Engineer: The surface this nanobody covers on CsgE, a curli assembly and transport protein from Pseudomonas citronellolis, combines strand residues, neighbouring loops and part of a helix.

The target sequence is: MNPALALLLCLLLLTPASGRAGEEDELNGFIVDDTISHIGHDFYRFFSERLRDSSRLDFNLVVRERPSARWGSLVWVEFQQRVLYREFLAPNTAELKTVAYAAADRVAQAVVRQRLENLLQDTTDIERDEL

The starting nanobody is: QVQLVETGGGLVQPGGSLRLSCTASGFTLRYSAVTWYRQAPGKQRELVAVILPVRDKTNYTDSVRGRFTISRDNTKNMVYLQMNSLKPEDTAVYYCNVPSYDSWGQGTQVTVSS

Predicted complex (target, then binder):
């Protein structure tokens, strides 16, 4: 019996597979609805519809709202605790779809840009001792 | 690349009128709310007027309602604040803001005094 094969089998048995095997449903991102009003929920619905139709939603977002009768509902979209989009919404749902679709397109582009910026930071901070 | 520029401020007597303009470049205002804020010396910045996207529904803080009118011209990519019946308490630096682009202008001074 080859001792290297036995060691390899032990390493395979010791590796936790929970993160790899159980993540198929988690490979798709979530868009959390943290809105309050009917207008906020309608924005969330249209926004999410557009993102699912136009991208592989492989990131997580939170949609939040602060209602205001005077100014309109302020909604915003967070990615990794950063606000990527903010807007005052009219109380009329007839035009809300157009606004939400435009917002979805802009947020998708902003997520791509933020990921690229994060990657470039990580690669420029790497040091090697034998450079 | 996204830029807002306010113009139209100045000195005016009480009861007079001014029209402020906010010009946007690098993006279109069509699907964006535009707000006007003002800041008087020693006071916090306050929201004065809003124009909402698409149907251009507007609203105002109580102290300016009936005297100020916000409007939008999408063909010129501009927003206006028409200020009538001006009072000394309207003296402030006025800023336009587009929340969806997190964009502010440099501000324009309005001074109402005799």

Analyst: Every structure and binding effect here is a computed prediction, with no laboratory measurement behind it. Numbering runs sequentially along each chain rather than following an antibody scheme.

Engineer: Would p.Val50Arg, in the binder's CDR2, raise or lower binding?

Analyst: Raise it, the predictions say. Valine rests against the target's loop residue Trp71. Arginine keeps that contact, hydrogen-bonds to the Trp71 backbone and reaches target Phe88. Its length and polar tip probably let it bridge loop and strand. The edit carries forward into the current lead.

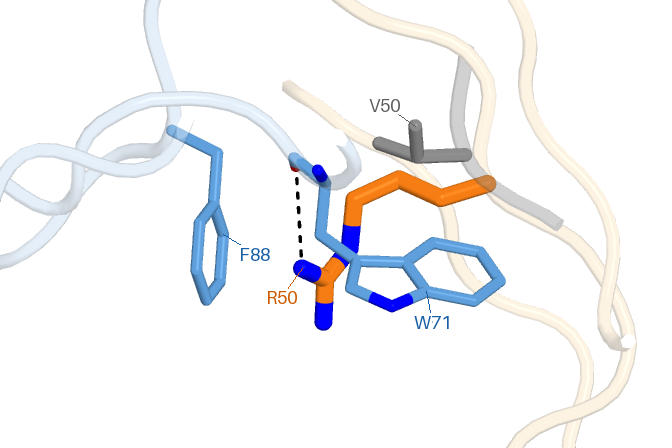
Close-up of p.Val50Arg beside Trp71 and Phe88, with the old side chain gray, the new one orange and target residues blue. In every panel, a dashed line is a polar contact in that particular model; a bond that most other predictions lack is treated as absent in the text.

Engineer: Is p.Leu52Asp, also in CDR2, bad news?

Analyst: Yes, predicted binding suffers badly. Leucine lies against the target's Gly72, Phe88 and Ala90, whereas the aspartate variant has no reliable placement. Burying a charge in that nonpolar patch is probably costly.

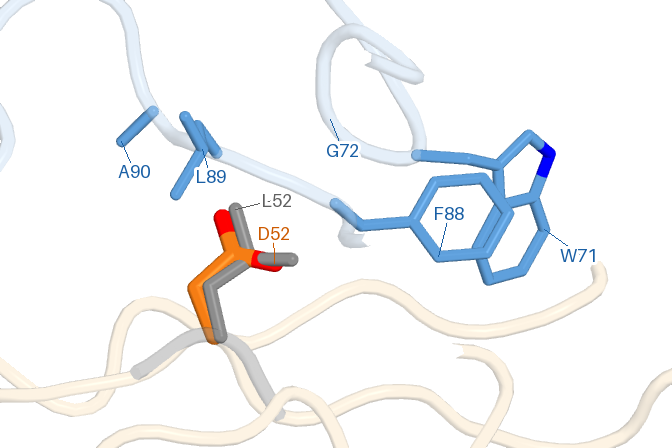
The p.Leu52Asp edit, overlaid on the earlier pose near target Gly72, Phe88 and Ala90.

Engineer: With p.Ser100Tyr in CDR3, should we expect improvement?

Analyst: No, expect a steep decline. Serine's backbone hydrogen-bonds to the target's Arg86 backbone and to Arg106. With tyrosine the complex becomes uncertain, perhaps because a ring cannot fit where the chains run so close.

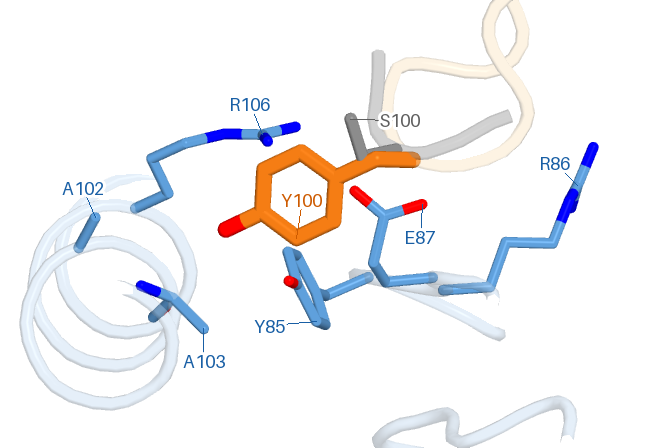
The p.Ser100Tyr edit, overlaid on the earlier pose near target Tyr85, Arg86 and Arg106.

Engineer: Which way does binding go with p.Leu52Arg and p.Pro53Phe together in CDR2?

Analyst: Sharply down, by prediction. Leucine's nonpolar contacts and proline's contact with target Glu87 give way to an unresolved arrangement. Charge or bulk could be responsible, but this step cannot separate the edits.

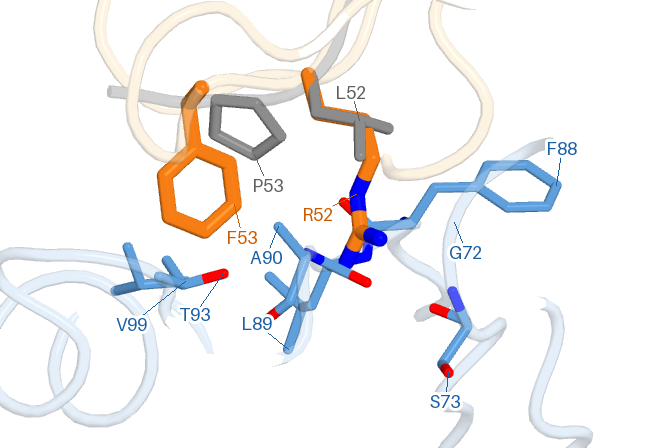
The p.Leu52Arg and p.Pro53Phe edits, overlaid on the earlier pose near target Gly72, Phe88 and Ala90.

Engineer: Does p.Pro53Thr hurt?

Analyst: No, it is predicted to be neutral. Proline leans on the target's Glu87, while threonine only grazes Glu87, Phe88, Leu89 and Val99. Binder residues 54 and 55 also lose contact with target Ala94. The proline ring seems dispensable, but with nothing gained it stays.

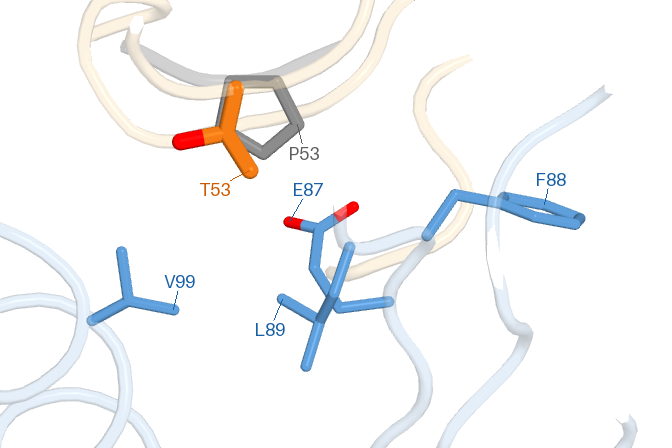
The p.Pro53Thr edit beside target Glu87, Phe88, Leu89 and Val99.

Engineer: Should p.Arg50Phe with p.Asn59Pro, both in CDR2, improve the binder?

Analyst: No, a large decline is expected. Arg50 and Asn59 hydrogen-bond to the target backbone at Trp71 and Arg70, respectively. Neither replacement side chain can do that, which may explain why no dependable complex emerges.

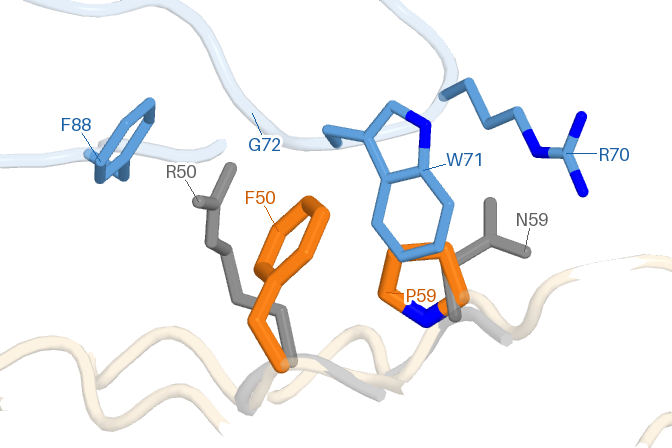
The p.Arg50Phe and p.Asn59Pro edits, overlaid on the earlier pose near target Arg70, Trp71 and Phe88.

Engineer: Would p.Arg50Thr alone raise or lower binding?

Analyst: Lower it greatly, in the model, leaving the binder's position unclear. Threonine is probably too short to span the target's Trp71 and Phe88. The similarly sized valine does hold a pose in the starting design, so polarity may also count against threonine.

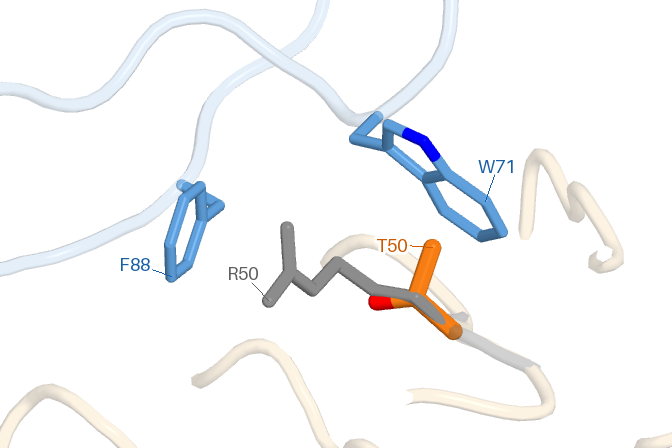
The p.Arg50Thr edit, overlaid on the earlier pose near target Trp71 and Phe88.

Engineer: Is p.Arg50Phe with p.Asn59Glu bad news?

Analyst: Yes, computed binding suffers heavily. Glutamate could in principle pair with the target's Arg70, but the variant has no trustworthy fit. Replacing both side chains that hydrogen-bond to that loop's backbone is a plausible cause, though neither edit is isolated.

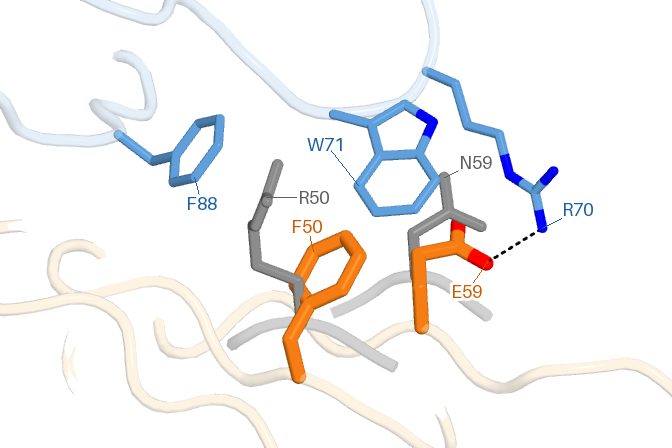
The p.Arg50Phe and p.Asn59Glu edits near target Arg70, Trp71 and Phe88.

Engineer: If we introduce p.Pro53Arg, should the binder improve?

Analyst: No, expect a severe drop. Proline touches the target's Glu87, which might seem a partner for arginine, yet the model cannot settle on a complex. A long, charged side chain may sit poorly beside target Leu89 and Val99.

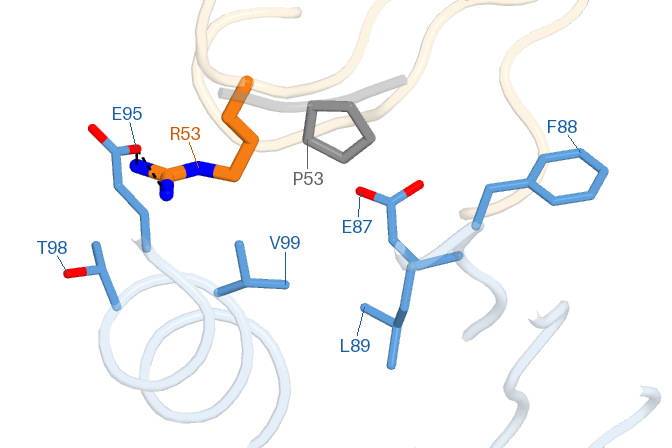
The p.Pro53Arg edit near target Glu87, Leu89, Glu95 and Val99.

Engineer: And does p.Pro53Leu raise or lower binding?

Analyst: Neither, as predicted binding stays about level. Leucine keeps the contact with target Glu87 and adds Leu89, Thr93 and Val99. The site seems to accept modest, uncharged side chains without rewarding extra contact. The current lead keeps proline.

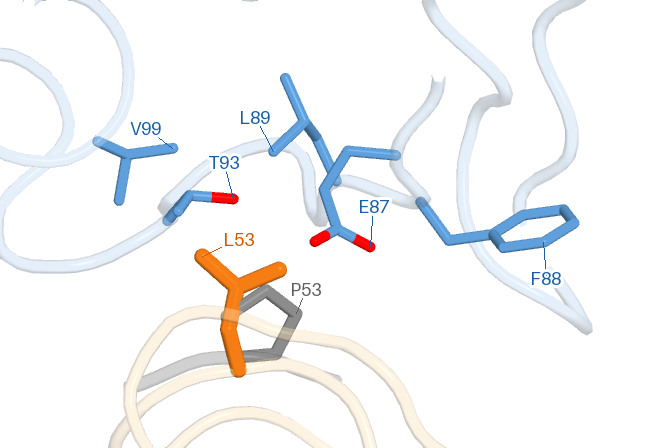
The p.Pro53Leu edit beside target Glu87, Leu89, Thr93 and Val99.

Engineer: Does p.Tyr31Trp, in CDR1, do harm?

Analyst: Yes, a great deal, by prediction. Tyrosine hydrogen-bonds to the target's Glu95 and lies against Thr98 and Val99 on the helix. Tryptophan leaves the docking in doubt, possibly because its double ring is too bulky there.

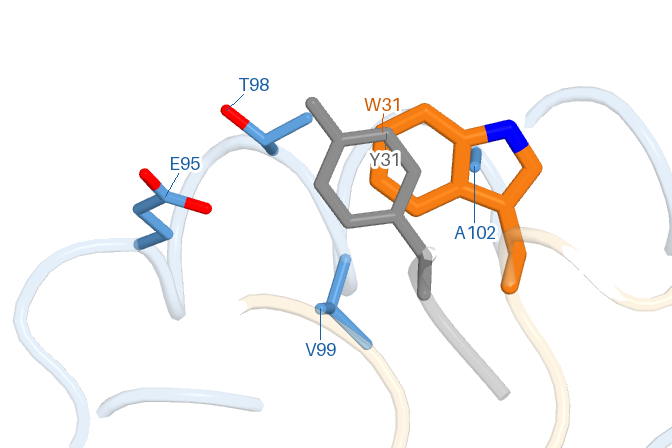
The p.Tyr31Trp edit near target Glu95, Thr98 and Val99.

Engineer: Should we expect improvement from p.Tyr31Leu?

Analyst: Yes, improvement is expected. Leucine keeps only the contact with target Thr98, giving up Val99 and the Glu95 hydrogen bond, so the contacts do not explain the gain. A smaller side chain may simply sit more easily against the helix. Leu31 joins the current lead.

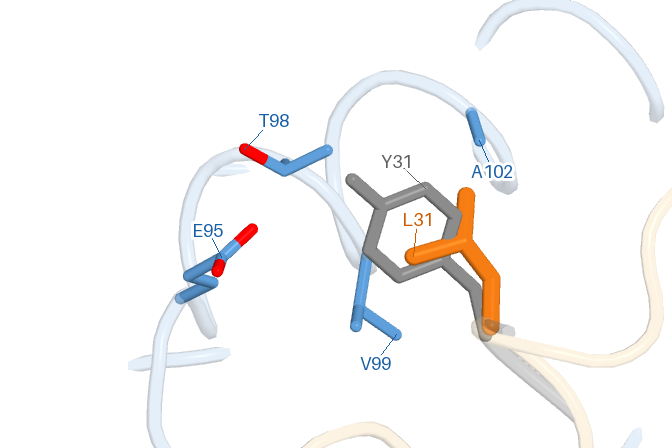
The p.Tyr31Leu edit near target Glu95, Thr98 and Val99.

Engineer: Which way would p.Tyr101Leu, in CDR3, move binding?

Analyst: Far down, the predictions say. Tyrosine lies against the target's Arg106, and with leucine no convincing complex forms. An aromatic face can attract arginine's positive charge, an interaction that leucine presumably forfeits.

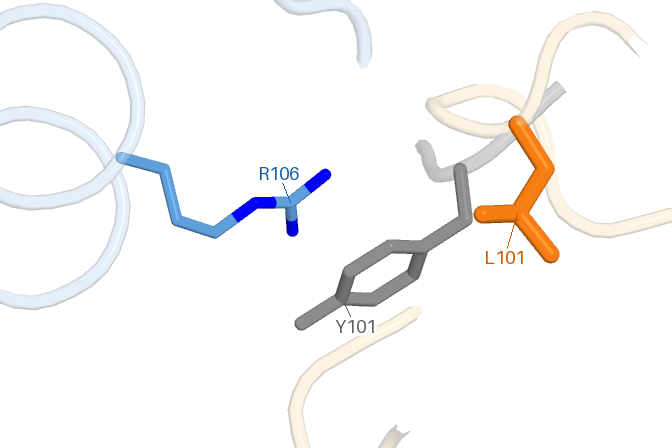
The p.Tyr101Leu edit beside target Arg106.

Engineer: Is p.Ser32Thr in CDR1, together with p.Arg55Asp in CDR2, bad news?

Analyst: No, good news: predicted binding rises. Position 32 only brushes target Glu87, before and after. Aspartate keeps arginine's contact with target Ala94 and adds a hydrogen bond to its backbone. Binder Lys57 gains contact with Ala90 and a hydrogen bond to Asn92, while binder Ser100 gains one to the Arg86 backbone. CDR2 may be seating better on the target loop, but neither edit can take sole credit. Both carry forward.

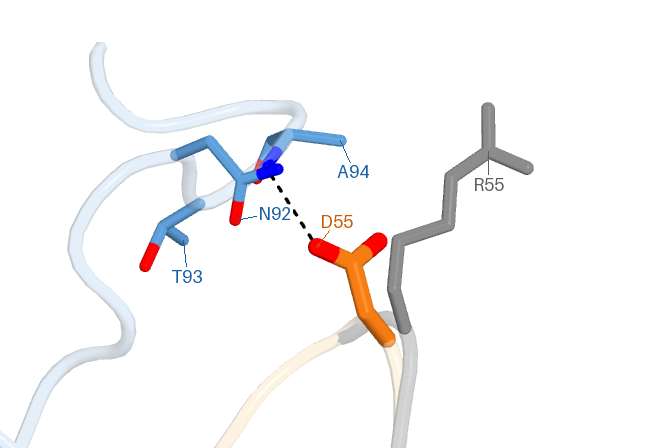
The p.Arg55Asp edit beside target Asn92, Thr93 and Ala94.

Engineer: Should p.Arg50Val with p.Val54Gly, both in CDR2, improve things?

Analyst: No, expect a large decline. Val50 still touches the target's Trp71 but loses its backbone hydrogen bond and the Phe88 contact. Val54 nestles against target Thr93, Ala94 and Glu95, whereas glycine merely skims the last two. Binder Asp55 loses its hydrogen bond too, and new contacts elsewhere do not appear to compensate. The first step implicates the loss of arginine, but glycine's share is unknown.

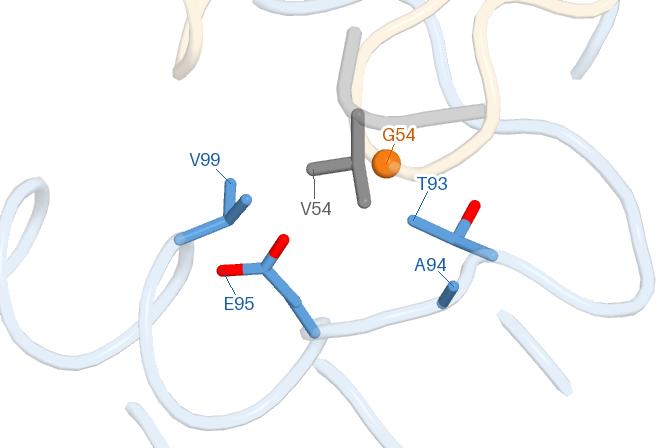
The p.Val54Gly edit near target Thr93, Ala94 and Glu95.

Engineer: Would p.Leu52Met raise or lower binding?

Analyst: Lower it, by prediction. Methionine keeps target Phe88 but trades Gly72 and Ala90 for Trp71, and binder Lys57 also leaves Ala90. Being nonpolar seems insufficient here, and leucine's branched shape probably fits better.

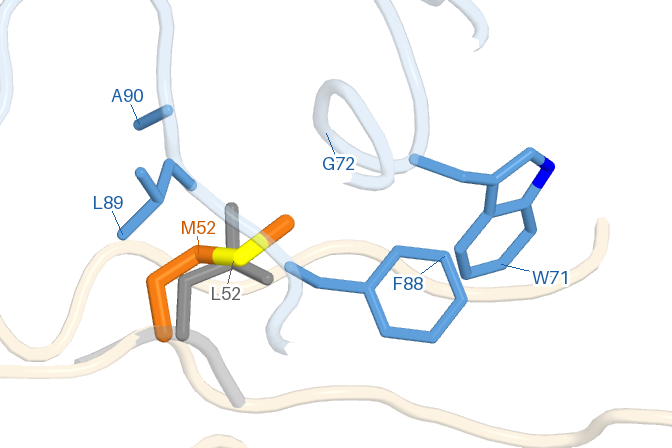
The p.Leu52Met edit near target Trp71, Gly72, Phe88 and Ala90.

Engineer: Is p.Pro53Arg bad news in the current lead, now with Leu31, Thr32 and Asp55?

Analyst: Yes, predicted binding again suffers badly. Proline's contact with target Glu87 gives way to an uncertain complex. The repeat suggests that arginine suits this site poorly in either background.

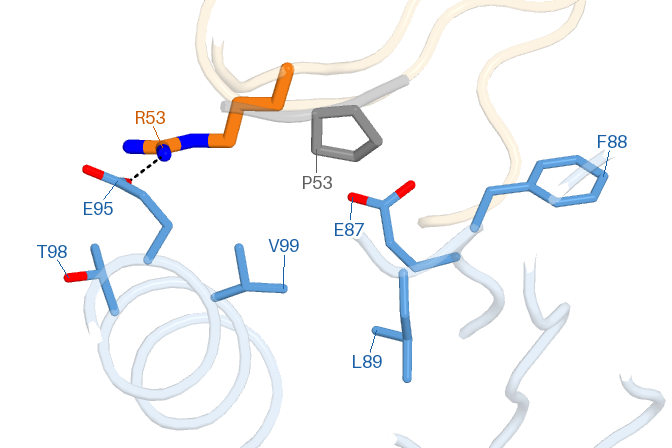
The p.Pro53Arg edit near target Glu87, Phe88, Leu89 and Val99.

Engineer: With p.Leu52Gly and p.Val54Gly together, should the binder improve?

Analyst: No, expect a major decline. Gly52 makes no lasting contact with the target, Gly54 just brushes Glu95, and binder Lys57 loses its hydrogen bond to Asn92. Removing both side chains probably empties the interface and loosens CDR2, in unknown shares.

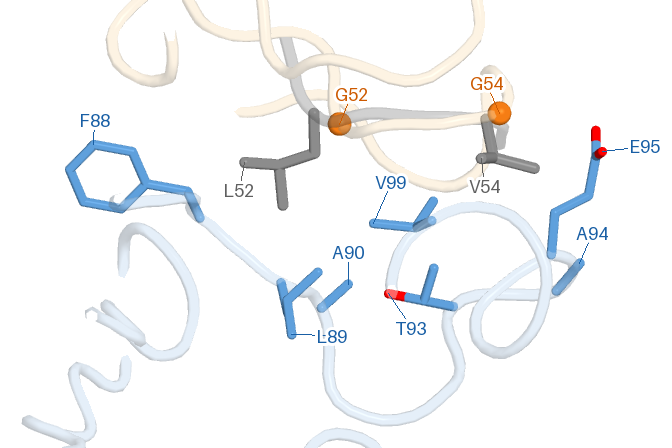
The p.Leu52Gly and p.Val54Gly edits near target Phe88, Ala90, Ala94 and Glu95.

Engineer: Which design comes out best overall?

Analyst: The one carrying p.Tyr31Leu, p.Ser32Thr, p.Val50Arg and p.Arg55Asp. Its predicted binding is far better than the starting design's, and its interface is modelled with confidence.

Its sequence is: QVQLVETGGGLVQPGGSLRLSCTASGFTLRLTAVTWYRQAPGKQRELVARILPVDDKTNYTDSVRGRFTISRDNTKNMVYLQMNSLKPEDTAVYYCNVPSYDSWGQGTQVTVSS

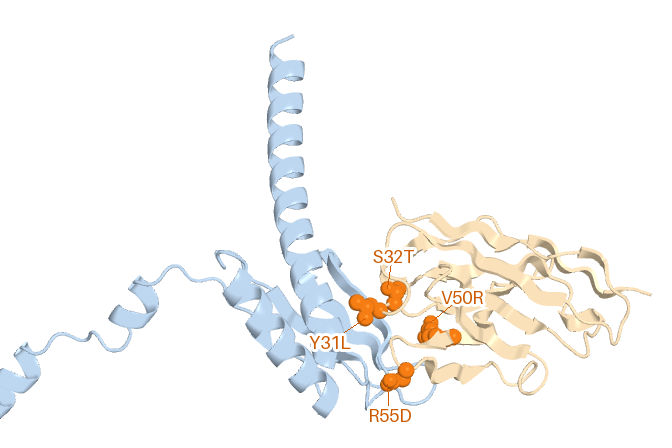
The final complex, with the target pale blue, the binder pale orange and side chains that differ from the start as orange spheres.

Engineer: So what does this target want from a binder?

Analyst: The predictions favor a CDR2 fitted around the target's Trp71 and Phe88, with a long hydrogen-bond donor at binder position 50, as arginine provides, and a branched, nonpolar leucine at 52. They favor keeping Val54 and Asp55 against the target's Ala94 loop and Asn59 at Arg70, although those positions change only in paired edits. In CDR3 they favor a small Ser100 beside target Arg86 and an aromatic Tyr101 against Arg106. In CDR1, a compact leucine at 31 suits the helix at Thr98.

Binder position 53 tolerates proline, threonine or leucine. The predictions argue against arginine there, aspartate or methionine at 52, short side chains at 50, tryptophan at 31, tyrosine at 100, leucine at 101, and stripping both 52 and 54 down to glycine.